Designing an antibody Fv against a TusA family sulfurtransferase

The target is a TusA family sulfurtransferase from Nitrospirota, possibly a single domain of it. The site covers its N-terminal segment and first strand, a neighboring helix and the loop after that helix.

Target sequence: MGNDMKVDKTLDIKGLSAQRLKEVTQEILNMMAKGQILRVIADNAETDMAISMVCEHLGCRLLSMEQDGGVVCLTIMK

Starting Fv: VH: EVKLLESGGGLVKPGGSLKLSCTASGITLSDYWMSWVRQIPEKRLEWVASINSDGNIYYPDSVAGRFTISRDNVRNILYLQMSSLRSEDTALYYCARDTTLDYWGQGTLVTVSS VL: DIVMTQAAFSNPVTLGTSASISCRSTKSSLFPYLVPQVYWYLQKPGQSPQLLIYQTTVRFSGVPNRFSSSGSGTDFTLRISRVEAEDVGVYYCAQDDLNTLTFGGGTKLEIK

In silico complex, binder last:
Amino acid sequence: MGNDMKVDKTLDIKGLSAQRLKEVTQEILNMMAKGQILRVIADNAETDMAISMVCEHLGCRLLSMEQDGGVVCLTIMK
Amino acid sequence: EVKLLESGGGLVKPGGSLKLSCTASGITLSDYWMSWVRQIPEKRLEWVASINSDGNIYYPDSVAGRFTISRDNVRNILYLQMSSLRSEDTALYYCARDTTLDYWGQGTLVTVSS
Amino acid sequence: DIVMTQAAFSNPVTLGTSASISCRSTKSSLFPYLVPQVYWYLQKPGQSPQLLIYQTTVRFSGVPNRFSSSGSGTDFTLRISRVEAEDVGVYYCAQDDLNTLTFGGGTKLEIK
């Protein structure tokens, strides 16, 4: 990993549908403490839209989004 | 330099109470996830309390209802109030910084004995 | 409930050779799709624990690159290449899950 930001939880949700990755991401964010950092690894084409919607609904901050090939890595602050 | 210094340990009878302090320098405690971790006399480490930057508090079942973590943001001191103490609470108590526990104090010894 | 298991002793090692310390958890995570986050600490004789590895594989600042860590699921390994006298102590693994932290029992590294 080229980023040295400390990450409290990492989700690997490659292979999930847009709806399912929203559900799983929302569920883990609801269990996390405010200020904790979640990294999400996904490969769905709609990941950025899906995760942005979750962050807006929960009031979480999307800190970054990186793409490398078909994989999207997102960093979210609860 | 980050420095954490625990104090307040001592000998206490079962059922008694004790308040531990962790004085910090080189950091502002309210910016960090802070934890108390104890080391049982033989070598085992056990997490016992955490408080995050927002003031959310976490305990394992083993101490829930008996221990209270808190902090004084003005004095930059982390506390552990222990009550209903038992012999199995005998340990060296450390405070540690961050979710990674990247800096630890030297510990303060609590002995619970009749 | 996670239990982290370590052998209490490594085989004594000769200075300059490699050592491996194993850690096994009873579960990788209580939540589906979470990637396990494992930490390694060293407690040298008479000292407080010090962080070596976080996020399963990332060396903490100032930790020499002769320390490395790997593993996934429930099995994790810390490797120490070219063991030095200053590496003597007890090595603890720990796993974070849902805002709880569980330590292994520690593995003592001895020089022969």

HC and LC denote the binder's heavy and light chains, each numbered sequentially. All structures and binding changes here come from computation, with nothing measured in the lab. Each variant is made from and compared with the current lead, initially the starting Fv.

Q: Do HC D98W and LC F31K improve complementarity with the target?

A: No, predicted binding worsens. HC Asp98 forms a salt bridge with target Lys6, whereas tryptophan only grazes Gln36. LC Phe31 lies against target Leu11, Val24, Glu27, Ile28 and Met31, and lysine retains just Met31. Losing a charge pair and bringing a charge to a largely nonpolar patch could both contribute.

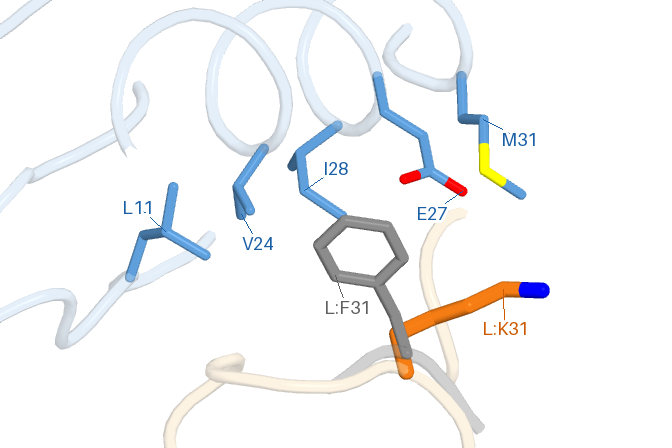
LC F31K, with the old side chain gray, the new one orange and target Leu11, Val24, Glu27, Ile28 and Met31 blue. Throughout, dashed lines are the polar contacts of just the one model drawn; some don't hold up in repeat predictions, and the text doesn't count them.

Q: Where does LC F31L with LC Y33F land relative to the current lead?

A: Below it in predicted binding. In CDR-L1, Phe33 preserves tyrosine's backbone hydrogen bond with target Asp12 and its packing against Ile13, Leu16 and Val24. The smaller LC Leu31 reaches only target Ile28 and Met31, and LC Asn99 loses its bond to the Met31 backbone. Reduced helix coverage is a plausible cause, though the missing hydroxyl may matter too.

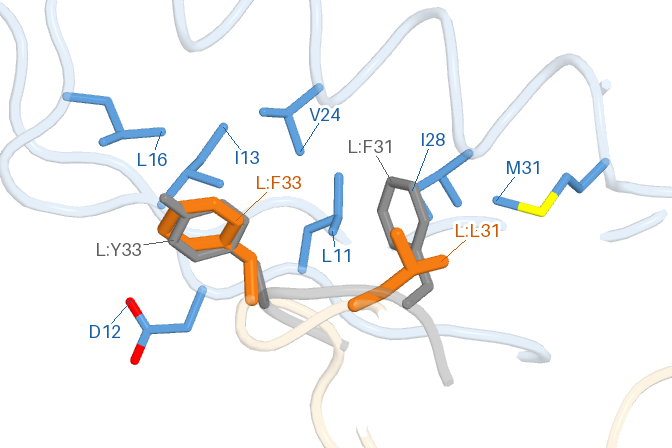
LC Y33F and F31L near target Ile13, Leu16, Val24, Ile28 and Met31.

Q: True or false: LC L34Q would boost affinity.

A: False; predicted affinity falls sharply. Leu34 in CDR-L1 rests against target Lys9 and Ile28, and with glutamine the binder cannot be placed reliably. A polar amide probably suits isoleucine and lysine's hydrocarbon stem poorly.

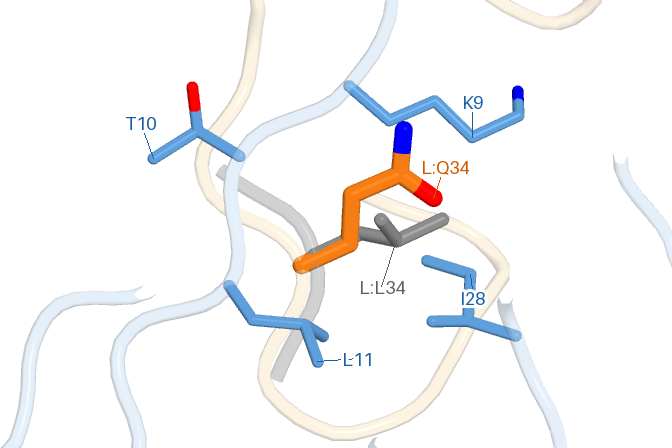
LC L34Q beside target Lys9, Thr10, Leu11 and Ile28.

Q: LC V35T: good idea or bad idea for binding?

A: Bad idea; modelled binding drops steeply. Val35 in CDR-L1 touches target Thr10 and pairs with it backbone to backbone. Threonine has nearly the same shape, yet no dependable pose emerges, suggesting that this spot needs a nonpolar side chain.

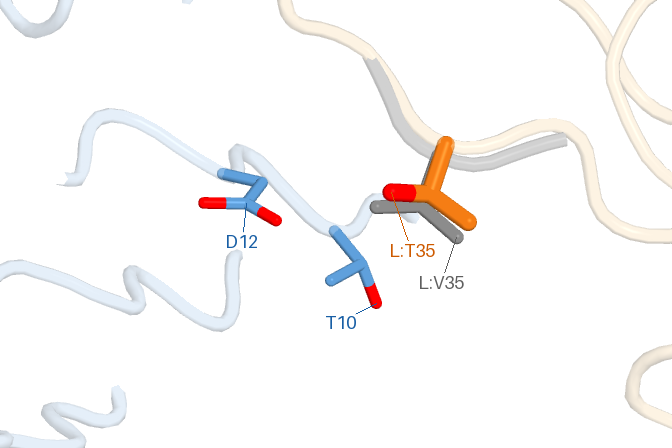
LC V35T beside target Thr10 and Asp12.

Q: Would I regret ordering HC D54A with LC F31Y, V35L and Q37E?

A: Probably; computed binding gets worse. HC Ala54 in CDR-H2 gives up aspartate's contact with target Lys34, and LC Tyr31 keeps only Met31 of phenylalanine's target patch. There are gains: LC Leu35 adds target Asp12, LC Glu37 bonds to the target Thr10 backbone, and LC Leu98 meets target Lys9. The losses apparently outweigh these, but no single change can be blamed.

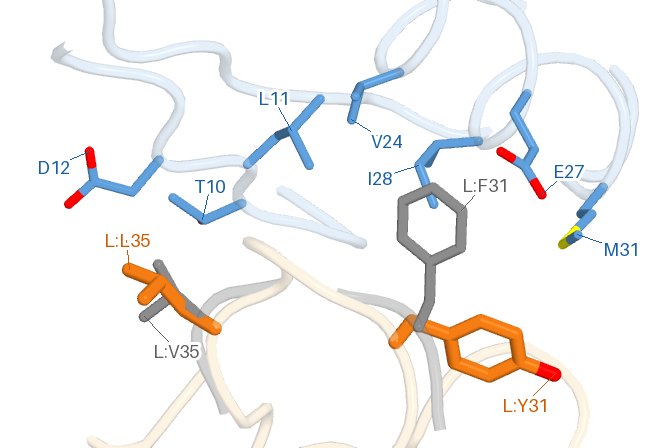
LC F31Y and V35L near target Thr10, Asp12, Val24, Ile28 and Met31.

Q: Do HC N56S and LC Q37N hurt binding?

A: No, they are predicted to help, and this variant becomes the current lead. LC Gln37 only brushes target Val7 through Thr10, while the shorter asparagine hydrogen-bonds to the Asp8 backbone. HC position 56 has no stable contact either way. Elsewhere, HC Asn52 bonds to the target Lys34 backbone and LC Leu98 meets target Lys9, while LC Phe31 leaves target Glu27 and Ile28. The new backbone bonds may explain the gain, though the changes are not tested apart.

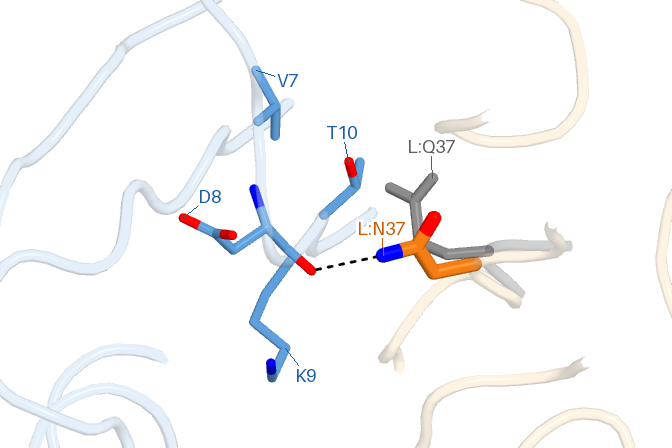
LC Q37N beside target Val7, Asp8, Lys9 and Thr10.

Q: Do HC D98L and LC Q55I improve the fit at the interface?

A: No, predicted binding is far worse. Asp98 in CDR-H3 pairs with target Lys6, and Gln55 in CDR-L2 touches target Val7 and bonds to its backbone. Neither hydrocarbon replacement can supply those polar interactions, which may be why the pose becomes uncertain.

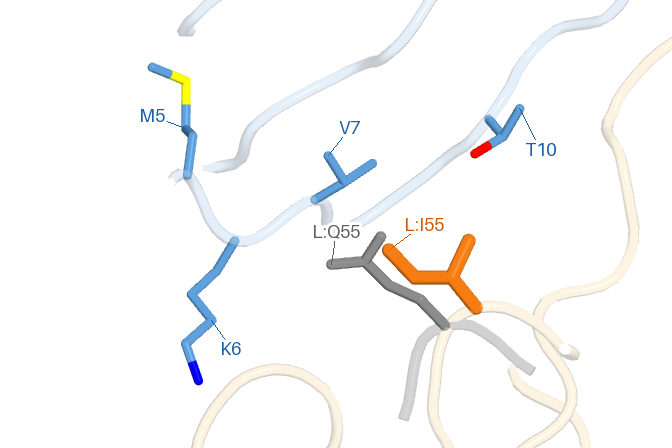
LC Q55I near target Met5, Lys6, Val7 and Thr10.

Q: Where do HC W33S and N52H with LC F31Y and V58K land against the current lead?

A: Above it in predicted binding, and all four carry forward. In CDR-H1, Ser33 trades tryptophan's contact with target Ala33 for a faint one with Gln36. HC His52 stays against target Ala33 but lacks asparagine's bond to the Lys34 backbone. HC Asp54 now makes that bond and also touches target Ala33. LC Tyr31 keeps target Met31, and LC Lys58 skims target Met5, where valine had no lasting contact. A better seating of CDR-H2 may be responsible, but the credit cannot be divided.

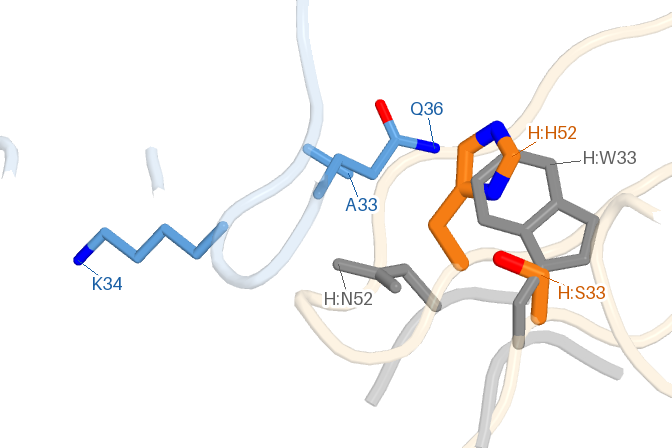
HC N52H and W33S beside target Ala33, Lys34 and Gln36.

Q: True or false: HC S33Y and S56Y with LC Y33I and Y54A would raise affinity.

A: False; expected affinity plunges, with no trustworthy pose. The changes remove the LC Tyr33 ring from target Ile13, Leu16 and Val24, and the framework LC Tyr54 ring from target Lys6. They also add bulk where the HC serines graze target Gln36 and Ala33. Lost packing and crowding are both plausible.

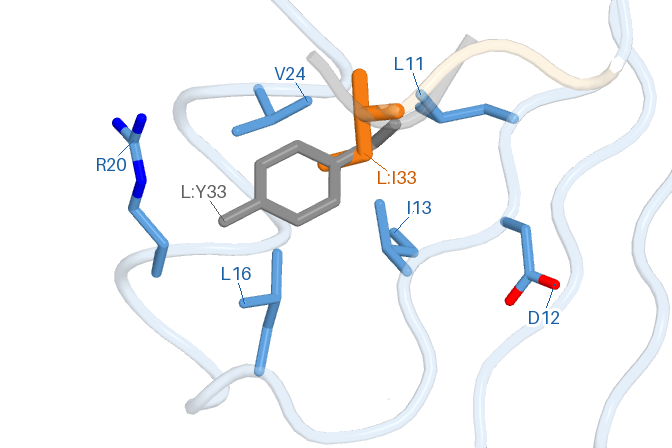
LC Y33I near target Asp12, Ile13, Leu16, Arg20 and Val24.

Q: HC D98I with LC V35L, Q55I and L98D: good idea or bad?

A: Bad idea; computed binding drops heavily and the binder's placement is unclear. The side chains that bond to target Lys6 and Val7 are gone, and a carboxylate replaces Leu98 in CDR-L3, which lies against target Lys9 and Met31. LC V35L preserves the target Thr10 contact in an earlier variant, so the other changes are likelier culprits.

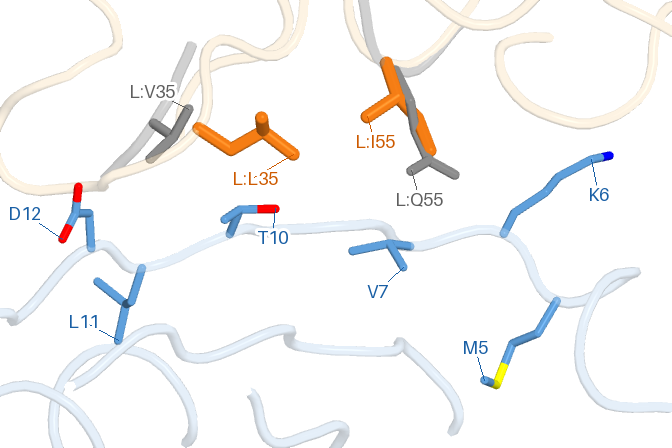
LC V35L and Q55I, laid onto the earlier design's pose, near target Lys6, Val7, Thr10 and Asp12.

Q: Would I regret ordering LC D96E with LC N99D?

A: Probably; modelled binding weakens. In CDR-L3, Glu96 keeps the salt bridge with target Lys9, but Asp99 loses asparagine's bond to the target Met31 backbone, perhaps because a carboxylate has no hydrogen to donate. LC Leu98 also stops packing against target Lys9. New contacts from LC Tyr31 and Leu34 to the target helix do not compensate.

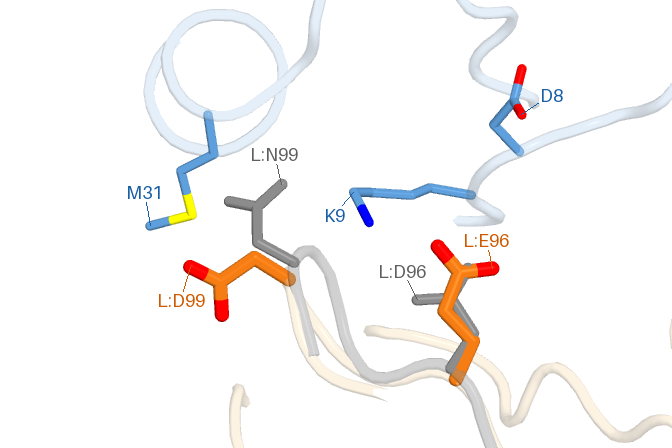
LC D96E and N99D near target Asp8, Lys9 and Met31.

Q: Do HC D98I and LC Y33I hurt binding?

A: Yes, severely in the prediction, which yields no reliable pose. HC Ile98 cannot form aspartate's salt bridge with target Lys6. LC Ile33, though nonpolar, may be too short to span target Ile13, Leu16 and Val24 as tyrosine does. Either loss could dominate.

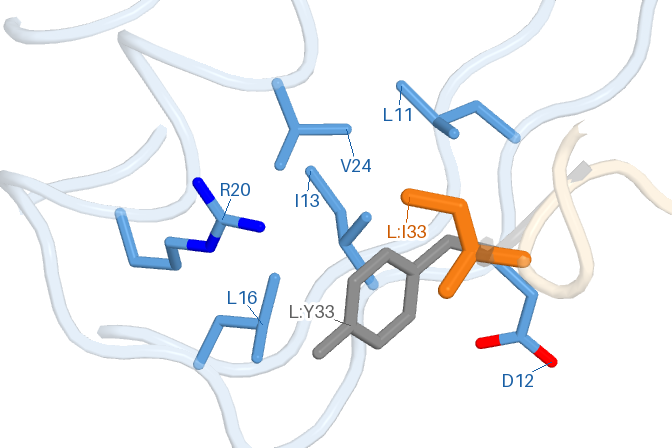
LC Y33I with target Leu11, Asp12, Ile13, Leu16 and Val24.

Q: Do HC D54V and LC Y33Q improve complementarity?

A: No, predicted binding is much weaker. HC Val54 still touches target Lys34 but loses the bond to its backbone and the Ala33 contact. LC Gln33 keeps the backbone pairing with target Asp12 and touches Ile13 and Val24, exchanging Leu16 for Leu11. An amide probably covers this nonpolar surface less well than a ring, and the lost HC bond may add to the cost.

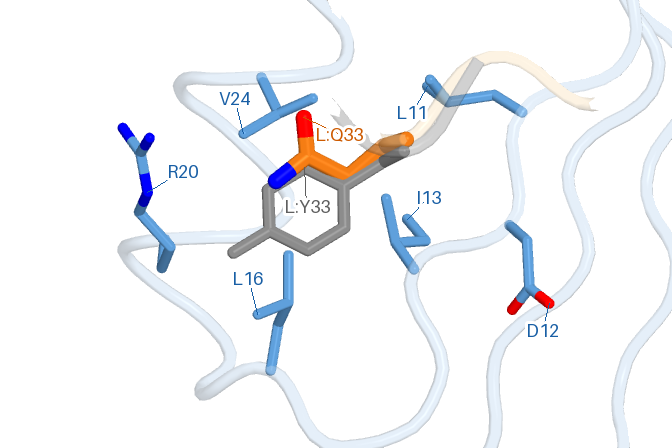
LC Y33Q near target Leu11, Asp12, Ile13, Leu16 and Val24.

Q: Where does LC L34Y land relative to the current lead?

A: Above it in computed binding, so it becomes the current lead. By this stage LC Leu34 only skims target Lys9, Thr10, Leu11 and Ile28, whereas tyrosine settles against Lys9. LC Leu98 gains target Ile28, although LC Asp96 loses its salt bridge with target Lys9. A broad ring lying along the lysine plausibly helps repay that loss.

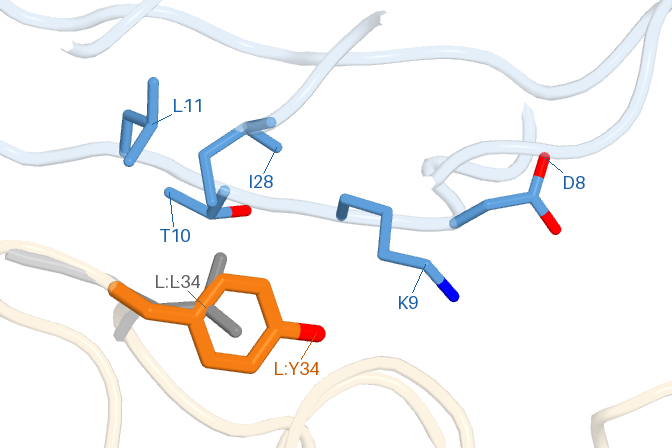
LC L34Y beside target Asp8, Lys9, Thr10, Leu11 and Ile28.

Q: True or false: HC H52N and T99S with LC Y33D and Y34L would boost affinity.

A: False; predicted affinity goes far down. HC Asn52 and Ser99 preserve the contacts with target Ala33 and Lys6, respectively. LC Asp33 keeps target Asp12 and Ile13 but loses Leu16 and Val24, while LC Leu34 exchanges target Lys9 for Leu11 and Ile28. A short, charged residue on a nonpolar patch likely compounds the cost of undoing L34Y.

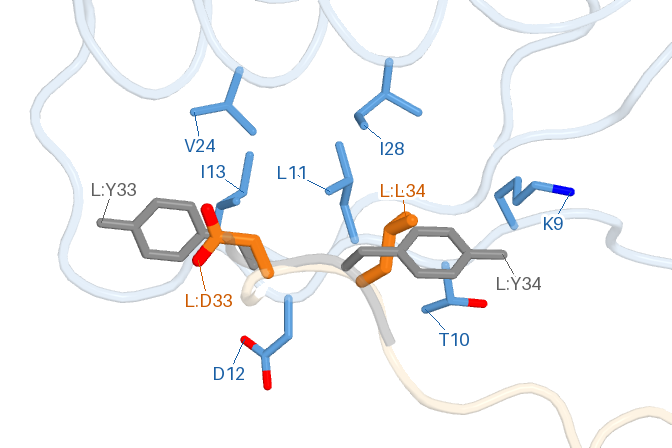
LC Y33D and Y34L near target Lys9, Leu11, Asp12, Ile13, Val24 and Ile28.

Q: HC S33T: good idea or bad idea?

A: Neither, really. Modelled binding holds about steady, and the current lead stays. HC Ser33 has no persistent contact and threonine merely brushes target Gln36, so the extra methyl seems to add little.

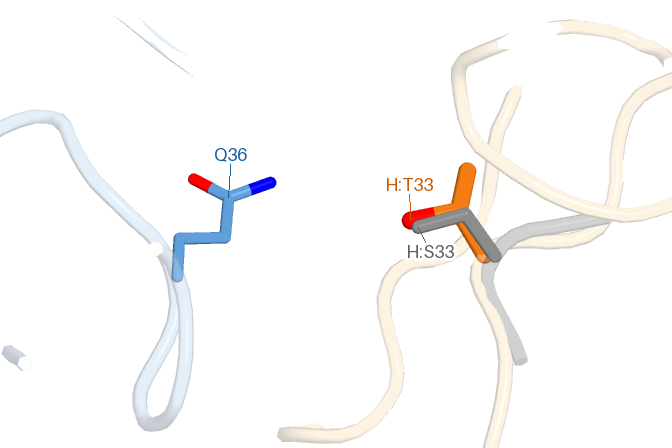
HC S33T beside target Gln36.

The best design carries HC W33S, N52H and N56S with LC F31Y, L34Y, Q37N and V58K. It has a confidently modelled interface and is predicted to bind far better than the start.

Final Fv: VH: EVKLLESGGGLVKPGGSLKLSCTASGITLSDYSMSWVRQIPEKRLEWVASIHSDGSIYYPDSVAGRFTISRDNVRNILYLQMSSLRSEDTALYYCARDTTLDYWGQGTLVTVSS VL: DIVMTQAAFSNPVTLGTSASISCRSTKSSLYPYYVPNVYWYLQKPGQSPQLLIYQTTKRFSGVPNRFSSSGSGTDFTLRISRVEAEDVGVYYCAQDDLNTLTFGGGTKLEIK

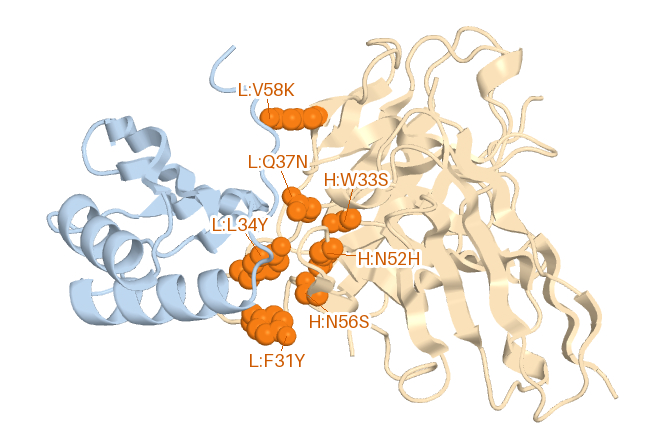
The whole final complex, with the target pale blue, the binder pale orange and side chains that differ from the start as orange spheres.

The predictions favor a CDR-L1 that pairs its backbone with target Thr10 and Asp12 and covers the nonpolar surface alongside. That means tyrosine at LC 33 over target Ile13, Leu16 and Val24, tyrosine at LC 34 against target Lys9, and nonpolar valine at LC 35. An aromatic ring at LC 31 and leucine at LC 98 cover target Met31.

Around this core, the favored designs keep HC Asp98 and Thr99 at target Lys6 and use polar side chains to bond to the target backbone: LC Gln55 to Val7, LC Asn37 to Asp8, LC Asn99 to Met31 and HC Asp54 to Lys34. HC 33 accepts serine or threonine.

The predictions argue against glutamine at LC 34, threonine at LC 35, giving up the rings at LC 31 and 33, acids at LC 98 and 99, and hydrophobic replacements at HC 54, HC 98 or LC 55. The advice is firmest for LC 34 and 35, which are changed alone; the other warnings rest on combined changes.